Researcher: What holds this 69-residue minibinder against its target, chorismate lyase from Actinoplanes?

Target: MTLAQLLLEPTRLATESLARWHGEGVAVQLVERITASSDDDFPSRLAFAARPSSPALAELLELPRPTMLQHRSVRLSISRGTVGVAYSAVVLSRIEEEEHRRLTHTAGSLGRMLQPRGIRRKTLSIHLDDDGDPDTSAVQTRTLLYRGTRALGYVHEKFYSHPADDVSRCH

Starting design: GVEGLSEKEKKILRAIYKSELDFIKKMKMMAAKMYNENPGDPELRKKLKSMGKQLDREQDEIMKELKEV

Modeller: Structures and outcomes here are all computed, with no experimental confirmation. The binder's first helix lays Ile12, Leu13 and Ile16 across a target patch including Pro52, Leu60, Leu124 and Tyr154. Binder Glu9 and Glu20 form salt bridges with target Lys122 and Arg142. The second helix makes mostly polar contacts around target Asp133, Thr136 and Lys158.

Researcher: What does Y17N/E61D do?

Modeller: Predicted affinity decreases sharply, and no reliable pose emerges. Binder Tyr17 lay against target Arg142, which the smaller asparagine may not reach. Aspartate also preserves Glu61's negative charge, which sat near target Asp129.

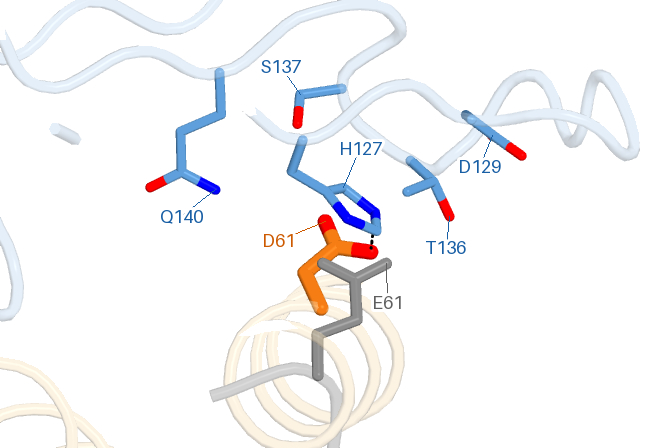
E61D near target His127, Asp129 and Thr136, with the old side chain gray, the new one orange and target residues blue. Dashes in these pictures mark polar contacts in a single prediction; the discussion ignores those that don't recur across predictions.

Researcher: And I16A/S19G?

Modeller: This mutant is expected to be a much weaker binder, with uncertain placement. Alanine probably leaves a gap where binder Ile16 met target Pro52 and Tyr154, while glycine may loosen the first helix.

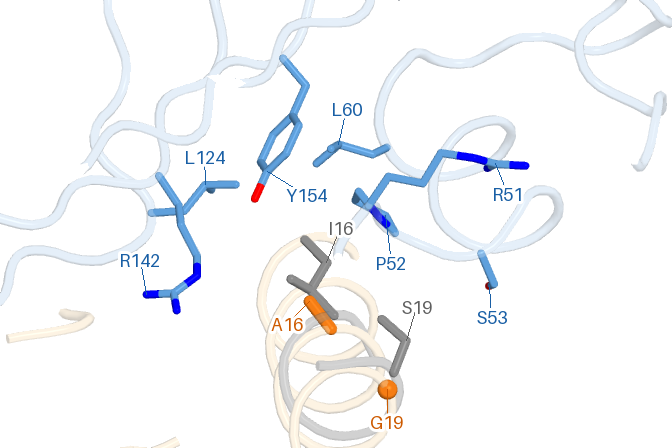
I16A/S19G overlaid on the earlier pose, near target Pro52, Leu60 and Tyr154.

Researcher: What about L13Q/S19A?

Modeller: It is predicted to bind far more weakly, without a dependable pose. Binder Ser19 only grazed the target, whereas Leu13 rested on target Leu124 and Ser125, so polar glutamine is the likelier culprit.

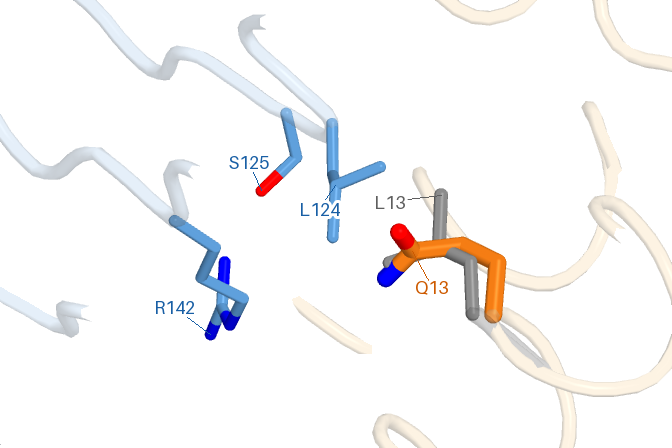
L13Q overlaid on the earlier pose, beside target Leu124 and Ser125.

Researcher: How does S19Q/E20K fare?

Modeller: Predicted affinity decreases steeply, leaving the placement unresolved. Binder Glu20 paired with target Arg142 and hydrogen-bonded to His156. Lysine would plausibly repel that arginine, though the bulkier Gln19 could contribute.

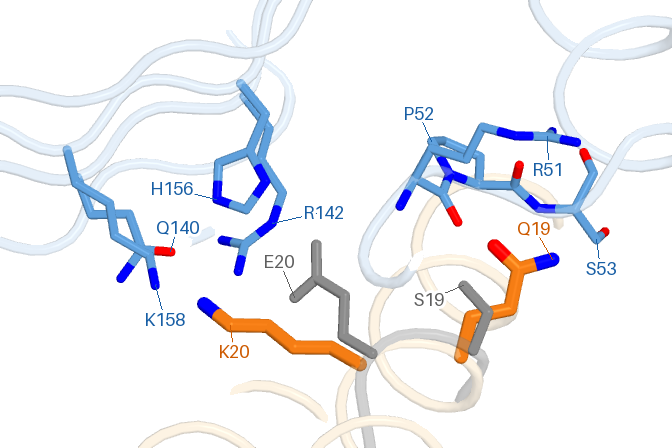
S19Q/E20K overlaid on the earlier pose, near target Pro52, Arg142 and His156.

Researcher: And A15E/E20F?

Modeller: A much weaker binder is expected, with no trustworthy pose. Phenylalanine cannot make binder Glu20's salt bridge, and Glu15 adds bulk and charge where alanine just brushed target Ala56.

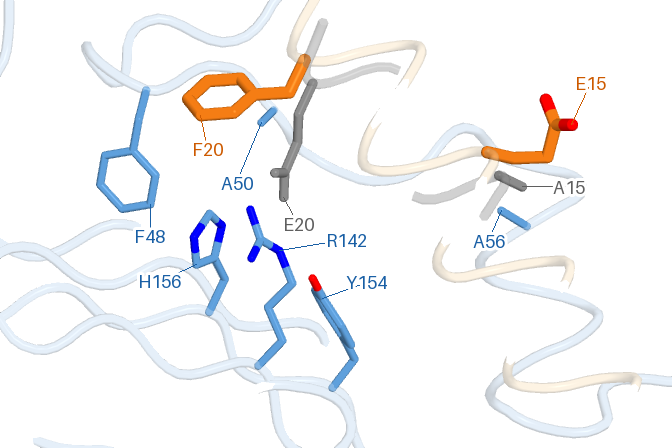
A15E/E20F near target Ala56, Arg142 and His156.

Researcher: What happens with E20F/Q54T?

Modeller: Predicted affinity again decreases greatly, and the pose is uncertain. Binder Gln54 had hydrogen-bonded to the backbone of target Asp135, but the recurring loss of Glu20 suggests that its charge pairing matters.

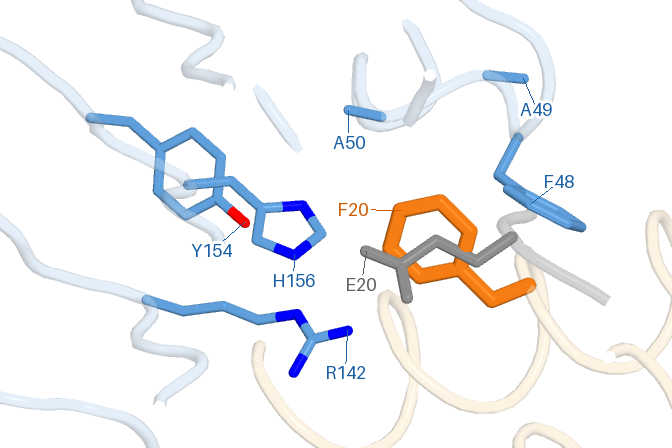
E20F beside target Arg142, Tyr154 and His156.

Researcher: What about K8I/E58I?

Modeller: It is predicted to bind more weakly. Binder position 8 loses its contact with target Glu59, and Ile58 trades a salt bridge to target Lys158 for contact with Cys170 and His171. Binder Arg57's bridge to target Asp133 also disappears. Isoleucine seems a poor partner for these charged surroundings.

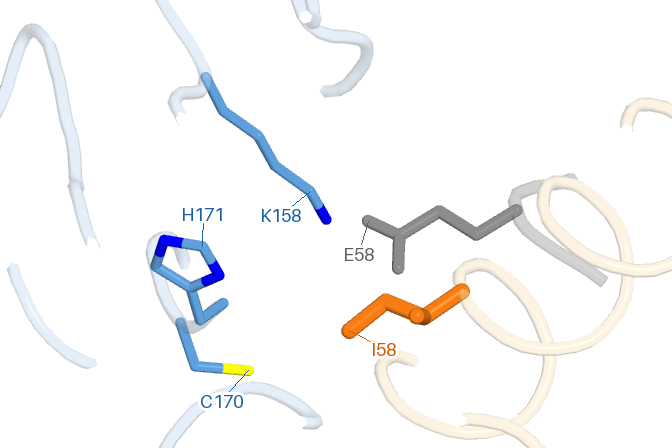
E58I near target Lys158, Cys170 and His171.

Researcher: And I16V/S19P?

Modeller: Predicted affinity decreases. The shorter binder Val16 loses target Pro52 and only skims Tyr154, suggesting an underfilled patch. Binder Pro19 makes little contact and may strain its helix.

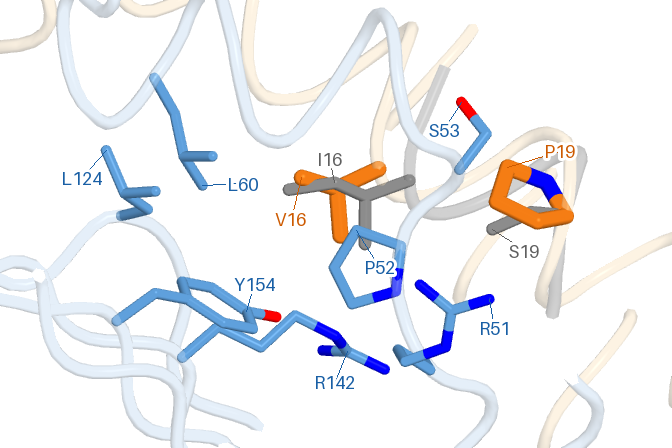
I16V/S19P near target Pro52, Ser53 and Tyr154.

Researcher: What does K8R/E61K do?

Modeller: Predicted affinity increases, and this becomes the working design. Binder Arg8 hydrogen-bonds to the backbone of target Glu59, where lysine simply leaned on that residue. Lys61 hardly contacts target Asp129, but probably relieves the repulsion between acids. Binder Tyr17 and Glu58 also gain hydrogen bonds to target His127 and Gln140. Either substitution could be responsible.

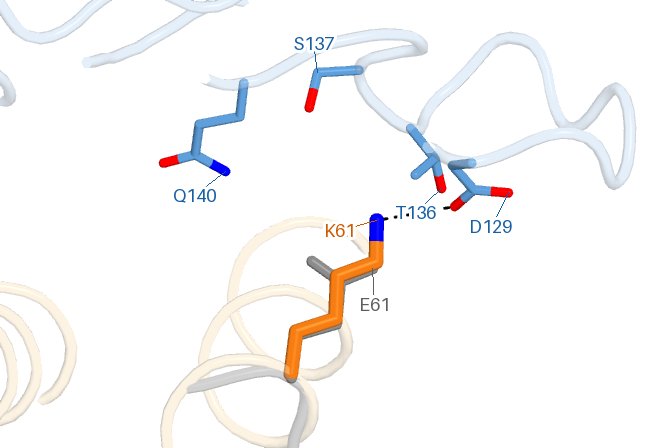
E61K near target Asp129, Thr136 and Gln140.

Researcher: From there, how does L5W/R57N fare?

Modeller: It is expected to be a much weaker binder than the working design. Binder Asn57 gives up arginine's salt bridge to target Asp133 and hydrogen bond to Thr136, with little in return. Binder Trp5 still meets target Leu124, but its bulk may explain why neighbouring Gly4 loses its backbone hydrogen bond to target Lys122.

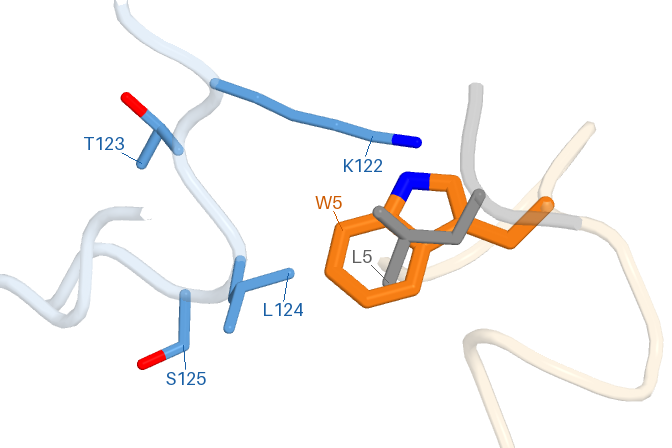
L5W beside target Lys122 and Leu124.

Researcher: And I12A/F23A?

Modeller: Predicted affinity is essentially unchanged, so neither is kept. Binder Ala12 still reaches target Glu59 and Leu60, while Ala23 surrenders most of phenylalanine's contact with the target's Ala47 to Ala50 loop. Both large side chains seem dispensable, although a new hydrogen bond from binder Glu9 to target Tyr146 may compensate.

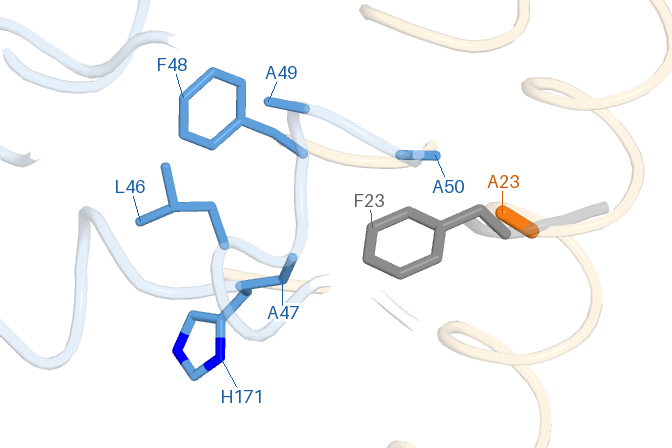
F23A beside the target loop from Leu46 to Ala50.

Researcher: What about I16M/F23H?

Modeller: The mutant is predicted to bind more weakly. Binder Met16 retains isoleucine's partners and adds target Arg142, while His23 trades some loop packing for backbone hydrogen bonds to target Leu46 and Ala47. These contacts don't explain the decline.

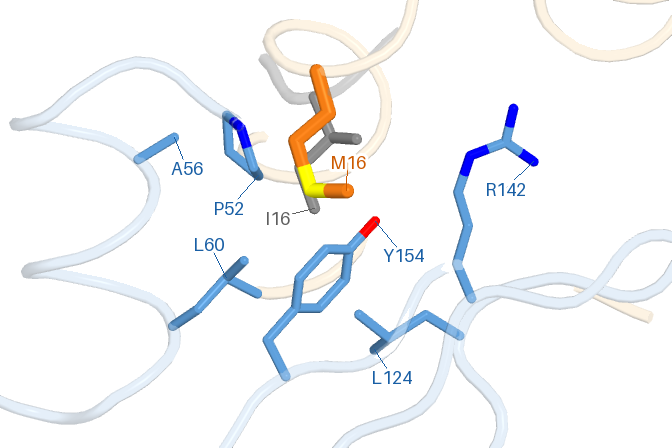
I16M among target Pro52, Leu60, Arg142 and Tyr154.

Researcher: And E9S/K47E?

Modeller: A weaker binder is expected. Binder Ser9 offers target Lys122 a hydrogen bond in place of a salt bridge, probably a poorer match, and Gly4's bond to that lysine vanishes. Binder position 47, on the second helix, also loses target Val167.

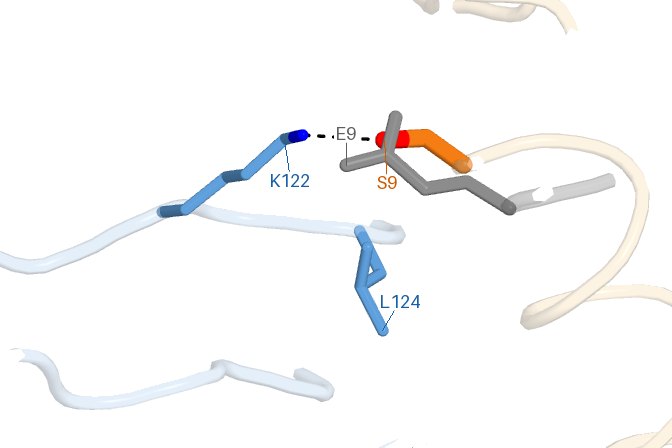
E9S beside target Lys122 and Leu124.

Researcher: What happens with F23Y/K47Q?

Modeller: Predicted affinity stays about level, and the working design stands. Binder Gln47 maintains contact with target Val167, while Tyr23 keeps only Ala50 of the target loop, again suggesting that broad coverage there is optional.

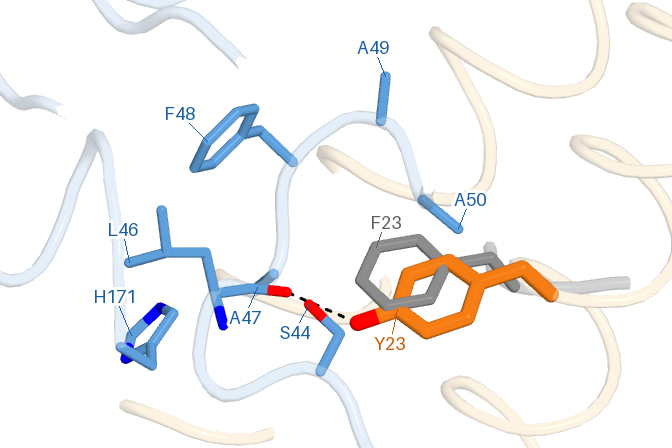
F23Y beside target Ala47, Phe48, Ala49 and Ala50.

Researcher: How about L13F/E58D?

Modeller: It is predicted to bind far more weakly, with no convincing pose. Phenylalanine may be too bulky for binder Leu13's place against target Leu124, and aspartate too short for Glu58's hydrogen bond to target Gln140.

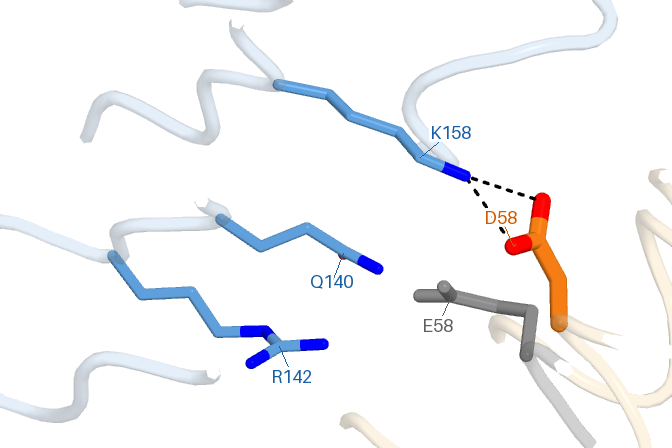
E58D near target Gln140, Arg142 and Lys158.

Researcher: And I12G/R57F?

Modeller: Predicted affinity increases, making this the working design. Binder Phe57 replaces arginine's polar bonds with a ring lying against target Asp129 and Thr136, a broad contact that asparagine lacked. Binder Gly12 only grazes target Glu59 and Leu60, perhaps letting the helix settle differently, as Lys11 now reaches target Glu59 and Glu9 bonds to target Tyr146. Neither substitution can be credited alone.

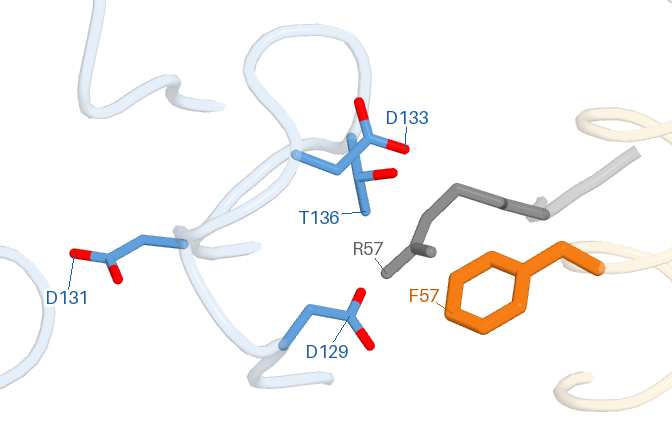
R57F near target Asp129, Asp133 and Thr136.

Researcher: Which design comes out best overall?

Modeller: The one carrying K8R/I12G/R57F/E61K. It is predicted to bind far more tightly than the start, with a confidently modelled interface in which binder Arg8 and Lys61 form salt bridges with target Glu62 and Asp129.

Final design: GVEGLSEREKKGLRAIYKSELDFIKKMKMMAAKMYNENPGDPELRKKLKSMGKQLDFEQDKIMKELKEV

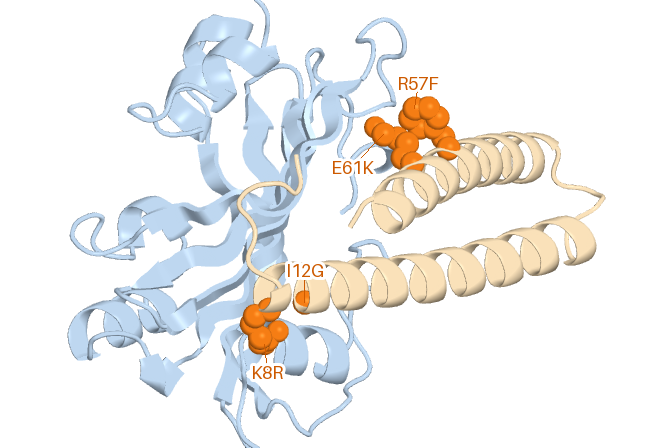
The final complex, with the target pale blue, the binder pale orange and side chains that differ from the start as orange spheres.

Researcher: So what does this target want from a binder?

Modeller: The substitutions came in pairs, so individual roles are inferences. The predictions favor a first helix with medium-sized hydrophobic side chains at its centre: Leu13 against target Leu124, and Ile16 against target Pro52, Leu60 and Tyr154, with Tyr17 lying on target Arg142.

Around that core they favor complementary charges: binder Glu9 and Glu20 facing target Lys122 and Arg142, Arg8 facing target Glu62, and Lys61 facing target Asp129. On the second helix, Glu58 reaches target Gln140, and an aromatic ring at 57 suits the surface around target Thr136.

Binder positions 12 and 23 appear to tolerate small side chains. The predictions argue against removing the acids at 9 and 20, resizing 13 or 16, or leaving an acid next to target Asp129.